# Nanobody substitutions against the Clp protease adaptor ClpS

The target is ClpS from the Bacteroidota/Chlorobiota group: MQQTEEITSPVDIDTTTSGFTLILFNDAHHEFDEVINQVMLATGYGYDKAESITLEAHNKGRAAVIAGELDKCLSVQSVLEEIALRTSIEVNA

The starting nanobody, numbered sequentially rather than by an antibody scheme, is: QVQLQESGGGLVQPGGSLRLSCSASGSDIRPNVMGWYRQALGKQRELVANIFRSRRPNYIDSVKGRFTISRDNAKNMVYLQMNSLKPEDTAVYFCNAIFFEKFNPANVEEYWGQGTQVTVSS

In silico complex, binder last:
């Protein structure tokens, strides 16, 4: 059985021009589809972008969700954490 | 129990075209990823193209511009339109379906078809 290699486009999150980045971590508890839906709800992104972020976290353990001002990152984090997703906010350089 | 059934392989001359079809049955849930792999004689099975539920496709470089993958989510079908075929495309082509149950790669379920022969020969 061949292991399926991930073929995804990089998520277009620019972390070089803003103060903070919100990170989403994978886990073994959530269903894949519910995570996509929660990312859409939290960010307002379309299905394609939410799917790409979710796939990256699923496959690589973590993915950037959004970069910007702290209050925006906290707002998105709050919605993601409504279903107990693990997140962190990192300070950009 | 998910079952995959391929069709559409055959013998074609260089420059010709074929369209492969694959149906997925046995699940109420649509696969997260469907795709095509190929295995030439004496070589390892390799990815050709895959496609997500969003219908976003991915291709290996050697087939870009010649092959087109598409997906009908309502019918759980995936298709591979192969144009401008070359002798190096000769292989058994396998349909693949992947289900992401959990938000963790350890819980991925993967299914394969039996394969369909594509032969490009002058």
């Amino acid at each position: 059985m061949q292991q399926t290699e991930e073929i995804t486009s990089p998520v277009d999150i620019d972390t070089t021009t803003s103060g903070f980045t919100l990170i989403l971590f994978n886990d073994a508890h959530h269903e894949f589809d519910e995570v996509i839906n929660q990312v859409m709800l939290a960010t307002g992104y379309g299905y394609d972008k939410a799917e790409s972020i979710t796939l990256e976290a699923h496959n690589k353990g973590r993915a950037a969700v959004i970069a910007g001002e702290l209050d925006k990152c906290l707002s998105v984090q709050s919605v993601l954490e409504e279903i107990a997703l693990r997140t962190s906010i990192e300070v950009n350089a | 129990q998910v079952q995959l059934q391929e069709s559409g392989g055959g013998l074609v001359q260089p420059g010709g075209s074929l369209r492969l079809s694959c149906s997925a049955s046995g699940s109420d849930i649509r696969p997260n990823v469907m795709g095509w792999y190929r295995q030439a004689l004496g070589k390892q099975r390799e990815l050709v193209a895959n496609i997500f539920r969003s219908r976003r496709p991915n291709y290996i470089d050697s087939v870009k511009g010649r092959f087109t993958i598409s997906r009908d989510n309502a019918k759980n079908m995936v298709y591979l339109q192969m144009n401008s075929l070359k002798p190096e495309d000769t292989a058994v082509y396998f349909c693949n379906a992947i289900f992401f149950e959990k938000f963790n790669p350890a819980n991925v379920e993967e299914y394969w078809g039996q394969g369909t022969q594509v032969t490009v020969s002058s």

All structures and binding effects described here are computed predictions, not measurements.

## Trial 1: p.Phe52Tyr and p.Val108Asp

What do p.Phe52Tyr in CDR2 and p.Val108Asp in CDR3 do to the starting design?

Prediction: Computed binding goes up, and both substitutions are carried forward. Binder Val108 only grazes target His58, whereas Asp108 hydrogen-bonds to it, although binder Asn104 loses its backbone hydrogen bond there. Tyr52 keeps phenylalanine's contact with target Leu55 but not with Glu51. The new polar partner for His58 may help, but neither substitution is tested alone.

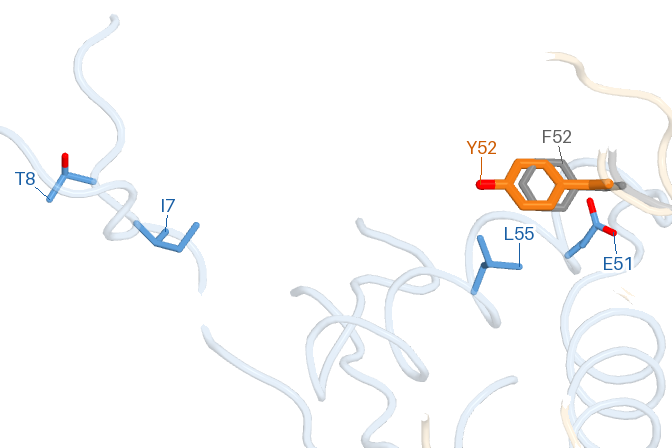
Close-up of p.Phe52Tyr, with the old side chain gray, the new one orange, and target residues including Glu51 and Leu55 blue. The close-ups each come from a single predicted structure, whose polar contacts are dashed; the text goes by what most predictions agree on, which may be fewer bonds.

## Trial 2: p.Phe103Thr and p.Asp108Leu

How do p.Phe103Thr and p.Asp108Leu, both in CDR3, compare with the best design so far?

Prediction: Binding is predicted to be far weaker, and no reliable complex emerges. Binder Phe103 normally fills a pocket lined by target Leu24 to Asp27, His30, Val35, Thr54, Ala57, His58 and Leu85, with backbone hydrogen bonds to Asp27 and His30. Threonine is probably too small for it, and leucine's side chain cannot hydrogen-bond to His58.

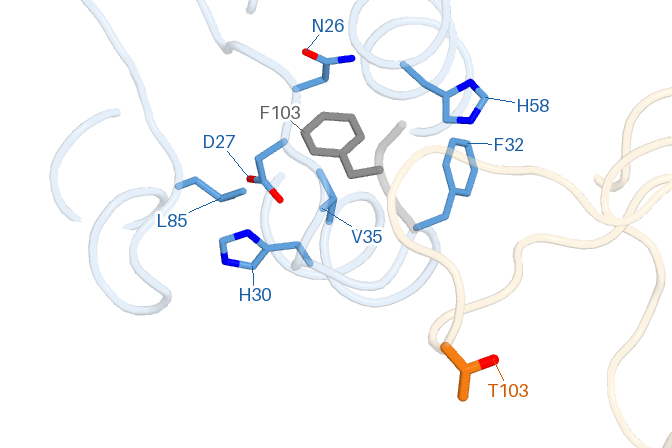
p.Phe103Thr, overlaid on the earlier pose, near target Asp27, His30 and Val35.

## Trial 3: p.Tyr52Pro and p.Phe103Ser

What follows from p.Tyr52Pro with p.Phe103Ser?

Prediction: The pair is predicted to impair binding severely. With no dependable pose, the reasons are inferred: serine would leave the pocket largely empty, while proline removes the ring resting on target Leu55 and may distort CDR2.

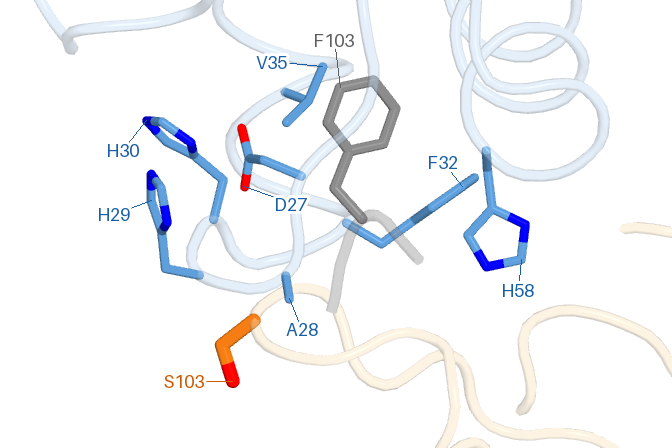
p.Phe103Ser, overlaid on the earlier pose, near target His30, Val35 and His58.

## Trial 4: p.Phe103Leu and p.Pro105Glu

How does CDR3 respond to p.Phe103Leu and p.Pro105Glu?

Prediction: This variant is expected to be a weaker binder. Leu103 preserves the backbone hydrogen bonds but loses several pocket contacts, including target Leu24, Phe25, Ala57 and Leu85, suggesting that hydrophobicity without the ring's reach is insufficient. Glu105 retains proline's contact with target His58 and adds Asn59, while binder Ser54 loses its backbone hydrogen bond to target Glu51.

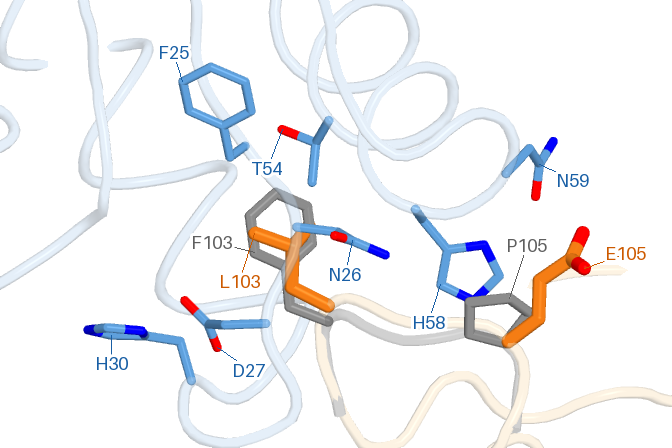
p.Phe103Leu and p.Pro105Glu with target Phe25, Thr54, His58 and Asn59.

## Trial 5: p.Phe103Leu and p.Asp108Glu

What if p.Phe103Leu is paired with p.Asp108Glu?

Prediction: Computed binding goes down sharply, and the binder cannot be placed with confidence. Glutamate keeps aspartate's charge, but its extra length may misalign the hydrogen bond to target His58, compounding a poorer fit in the pocket.

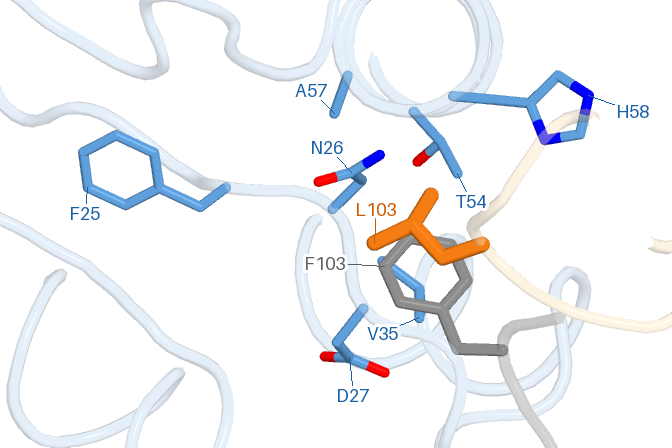
p.Phe103Leu with target Phe25, Val35, Ala57 and His58.

## Trial 6: p.Arg53Ile and p.Ser54Met

What is the effect of p.Arg53Ile and p.Ser54Met in CDR2?

Prediction: Predicted binding is weaker. Binder Arg53 forms a salt bridge with target Asp33 and lies against Tyr47, while binder Ser54 nestles against target Tyr47 and Asp48 and hydrogen-bonds to Glu51. Ile53 merely brushes Glu51, and Met54 touches it without hydrogen bonding. Nonpolar side chains seem poorly matched to this acidic surface.

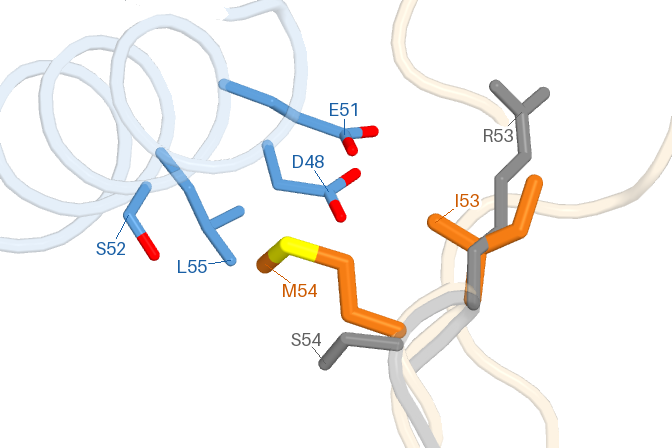
p.Ser54Met and p.Arg53Ile near target Asp48 and Glu51, with the old binder overlaid on the new pose.

## Trial 7: p.Ser54Asp and p.Phe100Leu

How does the design fare with p.Ser54Asp in CDR2 and p.Phe100Leu in CDR3?

Prediction: These substitutions are predicted to diminish binding. Asp54 has no lasting contact, perhaps being repelled by target Asp48 and Glu51. Binder Phe100 spans target Phe32, Leu55 and His58, but Leu100 reaches only Phe32. Binder Arg53 switches its salt bridge from target Asp33 to Glu51, which also gains a hydrogen bond from binder Tyr52, apparently without making up the losses.

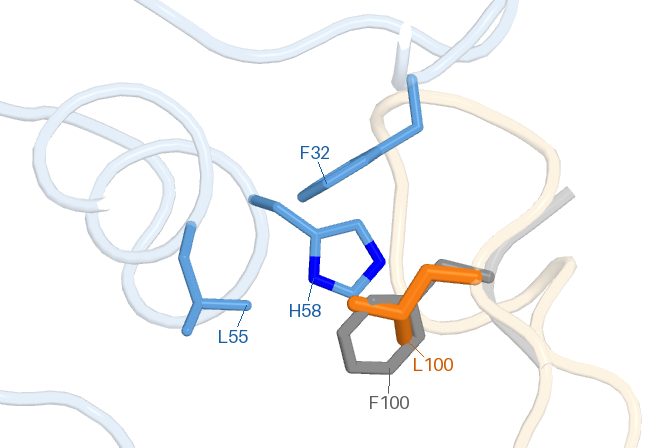
p.Phe100Leu with target Phe32, Leu55 and His58, the old binder overlaid on the new pose.

## Trial 8: p.Tyr52Asp and p.Phe103Pro

What happens with p.Tyr52Asp and p.Phe103Pro?

Prediction: A much weaker binder is expected, and its pose is unresolved. Proline lacks both phenylalanine's reach and a backbone NH, so it probably compromises pocket filling and backbone pairing together. Asp52 would also bring negative charge close to target Glu51.

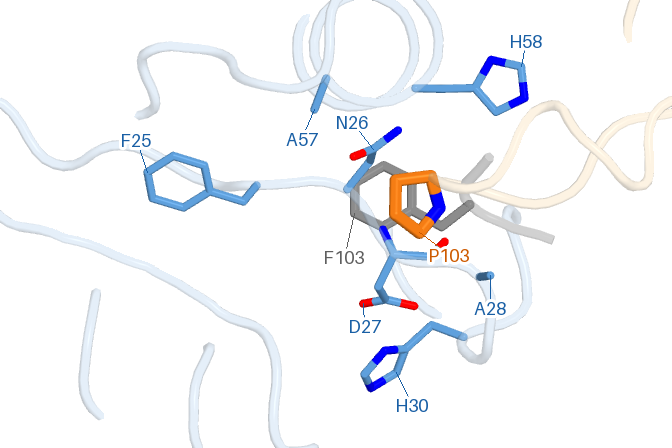
p.Phe103Pro, overlaid on the earlier pose, near target Phe25, Asp27 and His30.

## Trial 9: p.Tyr52Glu and p.Phe103Leu

What comes of combining p.Tyr52Glu with p.Phe103Leu?

Prediction: Predicted binding is much weaker. Leu103 touches target Phe32 but again misses Leu24, Phe25 and Leu85. Glu52 barely reaches target Leu55, where tyrosine rests, and binder Ser54 loses its contact with target Asp48 and its backbone hydrogen bond to Glu51. Charge repulsion may be loosening CDR2.

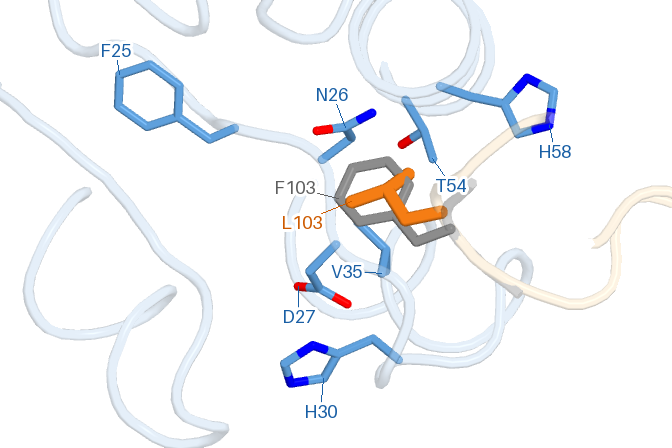
p.Phe103Leu with target Phe25, His30, Val35 and Thr54.

## Trial 10: p.Phe100Met and p.Glu101Pro

What do the neighboring CDR3 substitutions p.Phe100Met and p.Glu101Pro do?

Prediction: They are predicted to improve binding, and both join the best design so far. Met100 keeps the contacts with target Phe32, Leu55 and His58, its long, flexible chain apparently reaching where leucine does not. Glu101 only skims target His30, Glu31 and Phe32, whereas Pro101 makes a backbone hydrogen bond with Phe32, necessarily through its carbonyl. Proline may steady the loop, though the two contributions cannot be separated.

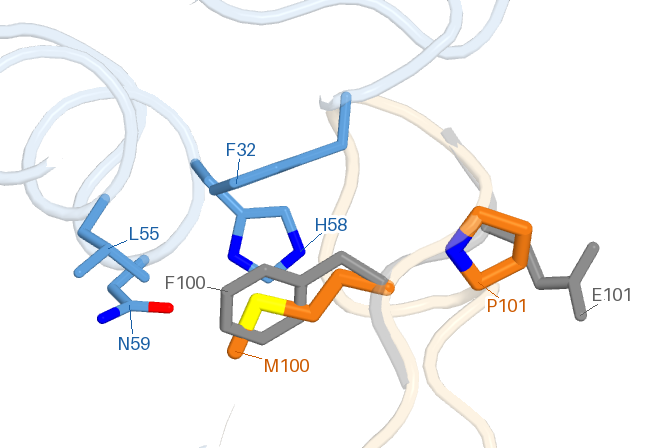
p.Phe100Met and p.Glu101Pro with target Phe32, Leu55 and His58, the old binder overlaid on the new pose.

## Trial 11: p.Arg53Asn and p.Phe103Trp

How do p.Arg53Asn and p.Phe103Trp affect the design?

Prediction: Computed binding drops steeply. Trp103 keeps phenylalanine's pocket contacts and adds hydrogen bonds to target Asn26 and the Thr54 backbone, while binder Asn104 regains its bond to target His58. However, backbone pairing is lost between Trp103 and target Asp27, and between binder Pro101 and target Phe32, so the larger ring may displace the loop. Asn53 also forfeits the salt bridge with target Asp33, which could matter as much.

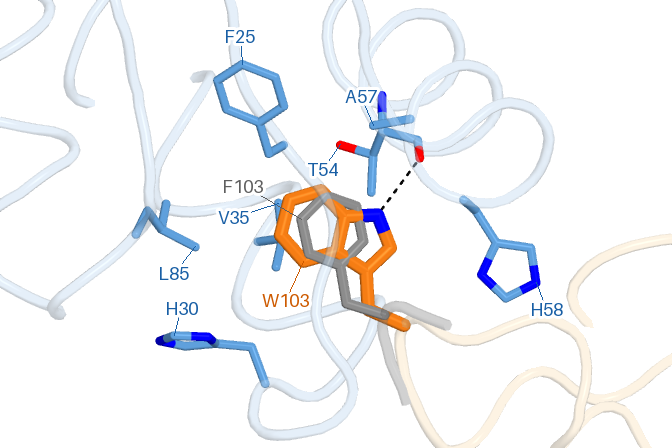
p.Phe103Trp with target Phe25, His30, Thr54 and Leu85.

## Trial 12: p.Ser54Lys and p.Glu110Tyr

What results from p.Ser54Lys in CDR2 and p.Glu110Tyr in CDR3?

Prediction: The pair is predicted to diminish binding greatly. Despite its positive charge, Lys54 contacts only target Tyr47 and loses serine's hydrogen bonds to Glu51; binder Arg53 loses its backbone bond to Glu51 too. Small size may matter more than charge here. Binder Glu110 has no stable contact, and Tyr110 just grazes target Thr4.

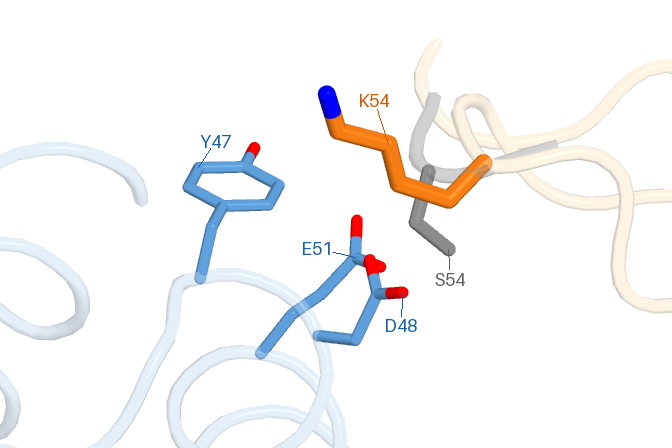
p.Ser54Lys with target Tyr47, Asp48 and Glu51.

## Trial 13: p.Asn50His and p.Phe103Leu

What if p.Phe103Leu accompanies p.Asn50His in CDR2?

Prediction: Computed binding goes down. Neither asparagine nor histidine at binder position 50 holds a contact with the target, while Leu103 again keeps the backbone bonds but misses target Leu24, Phe25 and Leu85. Incomplete pocket filling is the likelier cause, although His50 could act indirectly.

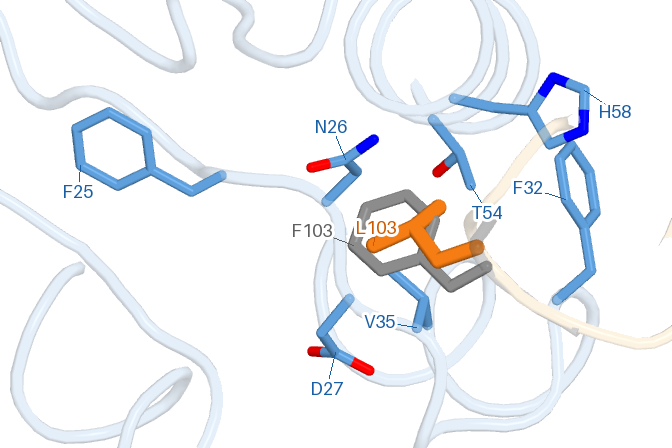
p.Phe103Leu with target Phe25, Phe32, Val35 and His58.

## Trial 14: p.Phe103Asp and p.Asn104Gln

How does CDR3 take p.Phe103Asp and p.Asn104Gln?

Prediction: Predicted binding is far weaker, with no trustworthy pose. Aspartate would bury a charge in a largely hydrophobic pocket near target Asp27, which is probably costly. Binder Asn104 lies against target Ala28, and the effect of lengthening it remains unknown.

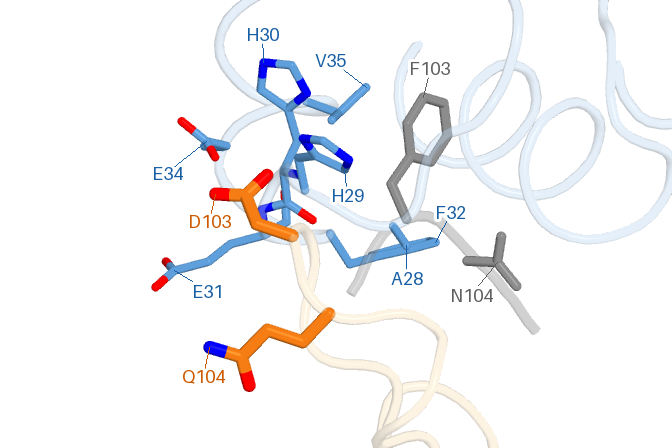
p.Phe103Asp and p.Asn104Gln, overlaid on the earlier pose, near target Ala28, His30 and Val35.

## Trial 15: p.Pro31Phe and p.Tyr52Arg

What follows from p.Pro31Phe in CDR1 and p.Tyr52Arg in CDR2?

Prediction: The pair is predicted to boost binding, and both are carried forward. Arg52 keeps tyrosine's contacts with target Glu51 and Leu55, and adds salt bridges to Asp48 and Glu51 and hydrogen bonds to Ser52 and the Asp48 backbone. Its long, positively charged side chain plausibly suits this acidic helix. Binder position 31 has no persistent contact before or after, though an indirect contribution is possible.

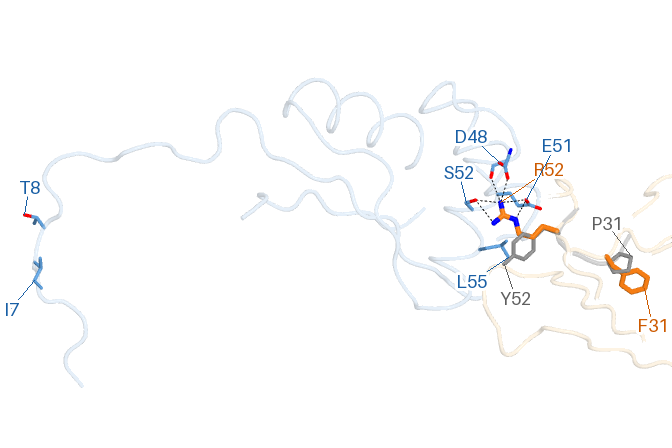
p.Tyr52Arg and p.Pro31Phe with target Asp48, Glu51, Ser52 and Leu55.

## Trial 16: p.Arg53Asn and p.Ser54His

What do p.Arg53Asn and p.Ser54His do alongside binder Arg52?

Prediction: This is expected to be a far weaker binder. Asn53 loses the salt bridge with target Asp33 and the backbone bond to Glu51. His54 hydrogen-bonds to target Asp48 but gives up serine's bonds to Glu51. Binder Arg52 and Arg56 also lose their salt bridges with Asp48, suggesting that the CDR2 contacts depend on one another.

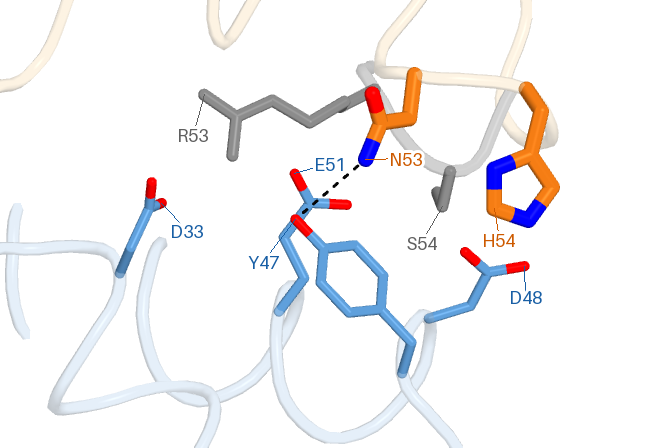
p.Ser54His and p.Arg53Asn with target Asp33, Tyr47, Asp48 and Glu51.

## Trial 17: p.Arg52Glu and p.Lys102Asn

What is the effect of p.Arg52Glu in CDR2 with p.Lys102Asn in CDR3?

Prediction: They are predicted to impair binding heavily, leaving no credible pose. Glu52 would face target Asp48 and Glu51 with like charge, likely turning attraction into repulsion. Binder Lys102 has only glancing contacts, including target Glu31, so its replacement probably matters less.

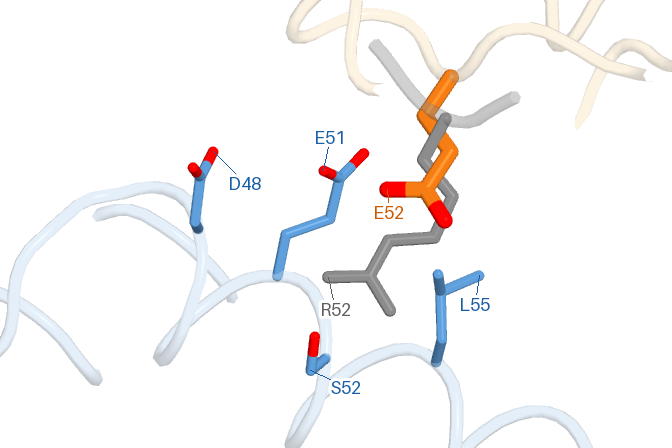
p.Arg52Glu with target Asp48, Glu51, Ser52 and Leu55.

## The final design

The overall best comes from trial 15 and differs from the start by p.Pro31Phe, p.Phe52Arg, p.Phe100Met, p.Glu101Pro and p.Val108Asp. Its predicted binding is far stronger, and its interface is modelled with confidence.

Its sequence is: QVQLQESGGGLVQPGGSLRLSCSASGSDIRFNVMGWYRQALGKQRELVANIRRSRRPNYIDSVKGRFTISRDNAKNMVYLQMNSLKPEDTAVYFCNAIFMPKFNPANDEEYWGQGTQVTVSS

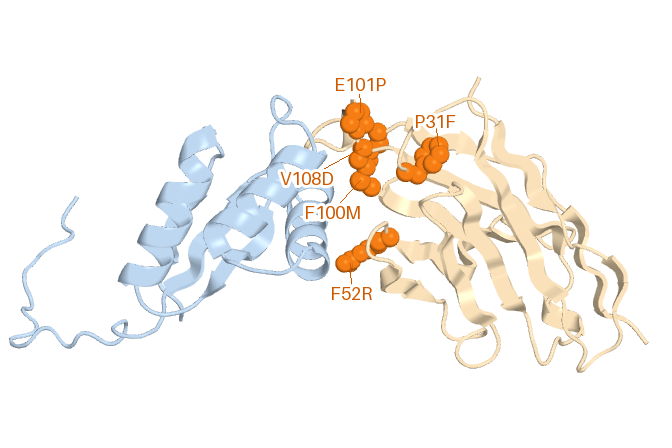
The whole final complex, with the target pale blue, the binder pale orange and side chains that differ from the start as orange spheres.

## What the predictions favor against ClpS

In CDR3, the predictions favor phenylalanine at binder position 103, filling the pocket and pairing its backbone with target Asp27 and His30. Around it they favor Met100 reaching across target Phe32, Leu55 and His58, Pro101 bonding to the Phe32 backbone, and Asp108 hydrogen-bonding to His58.

In CDR2, they favor positive charge against the acidic surface: binder Arg52 for target Asp48 and Glu51, Arg53 for Asp33, and Arg56 for Asp48. Binder position 54 appears to need a small, neutral hydrogen-bonding side chain such as serine.

They argue against replacing binder Phe103 or Arg53, putting acids at 52 or 54, enlarging Ser54, or using leucine at 100. Because the substitutions all come in pairs, each of these single-position preferences is an inference.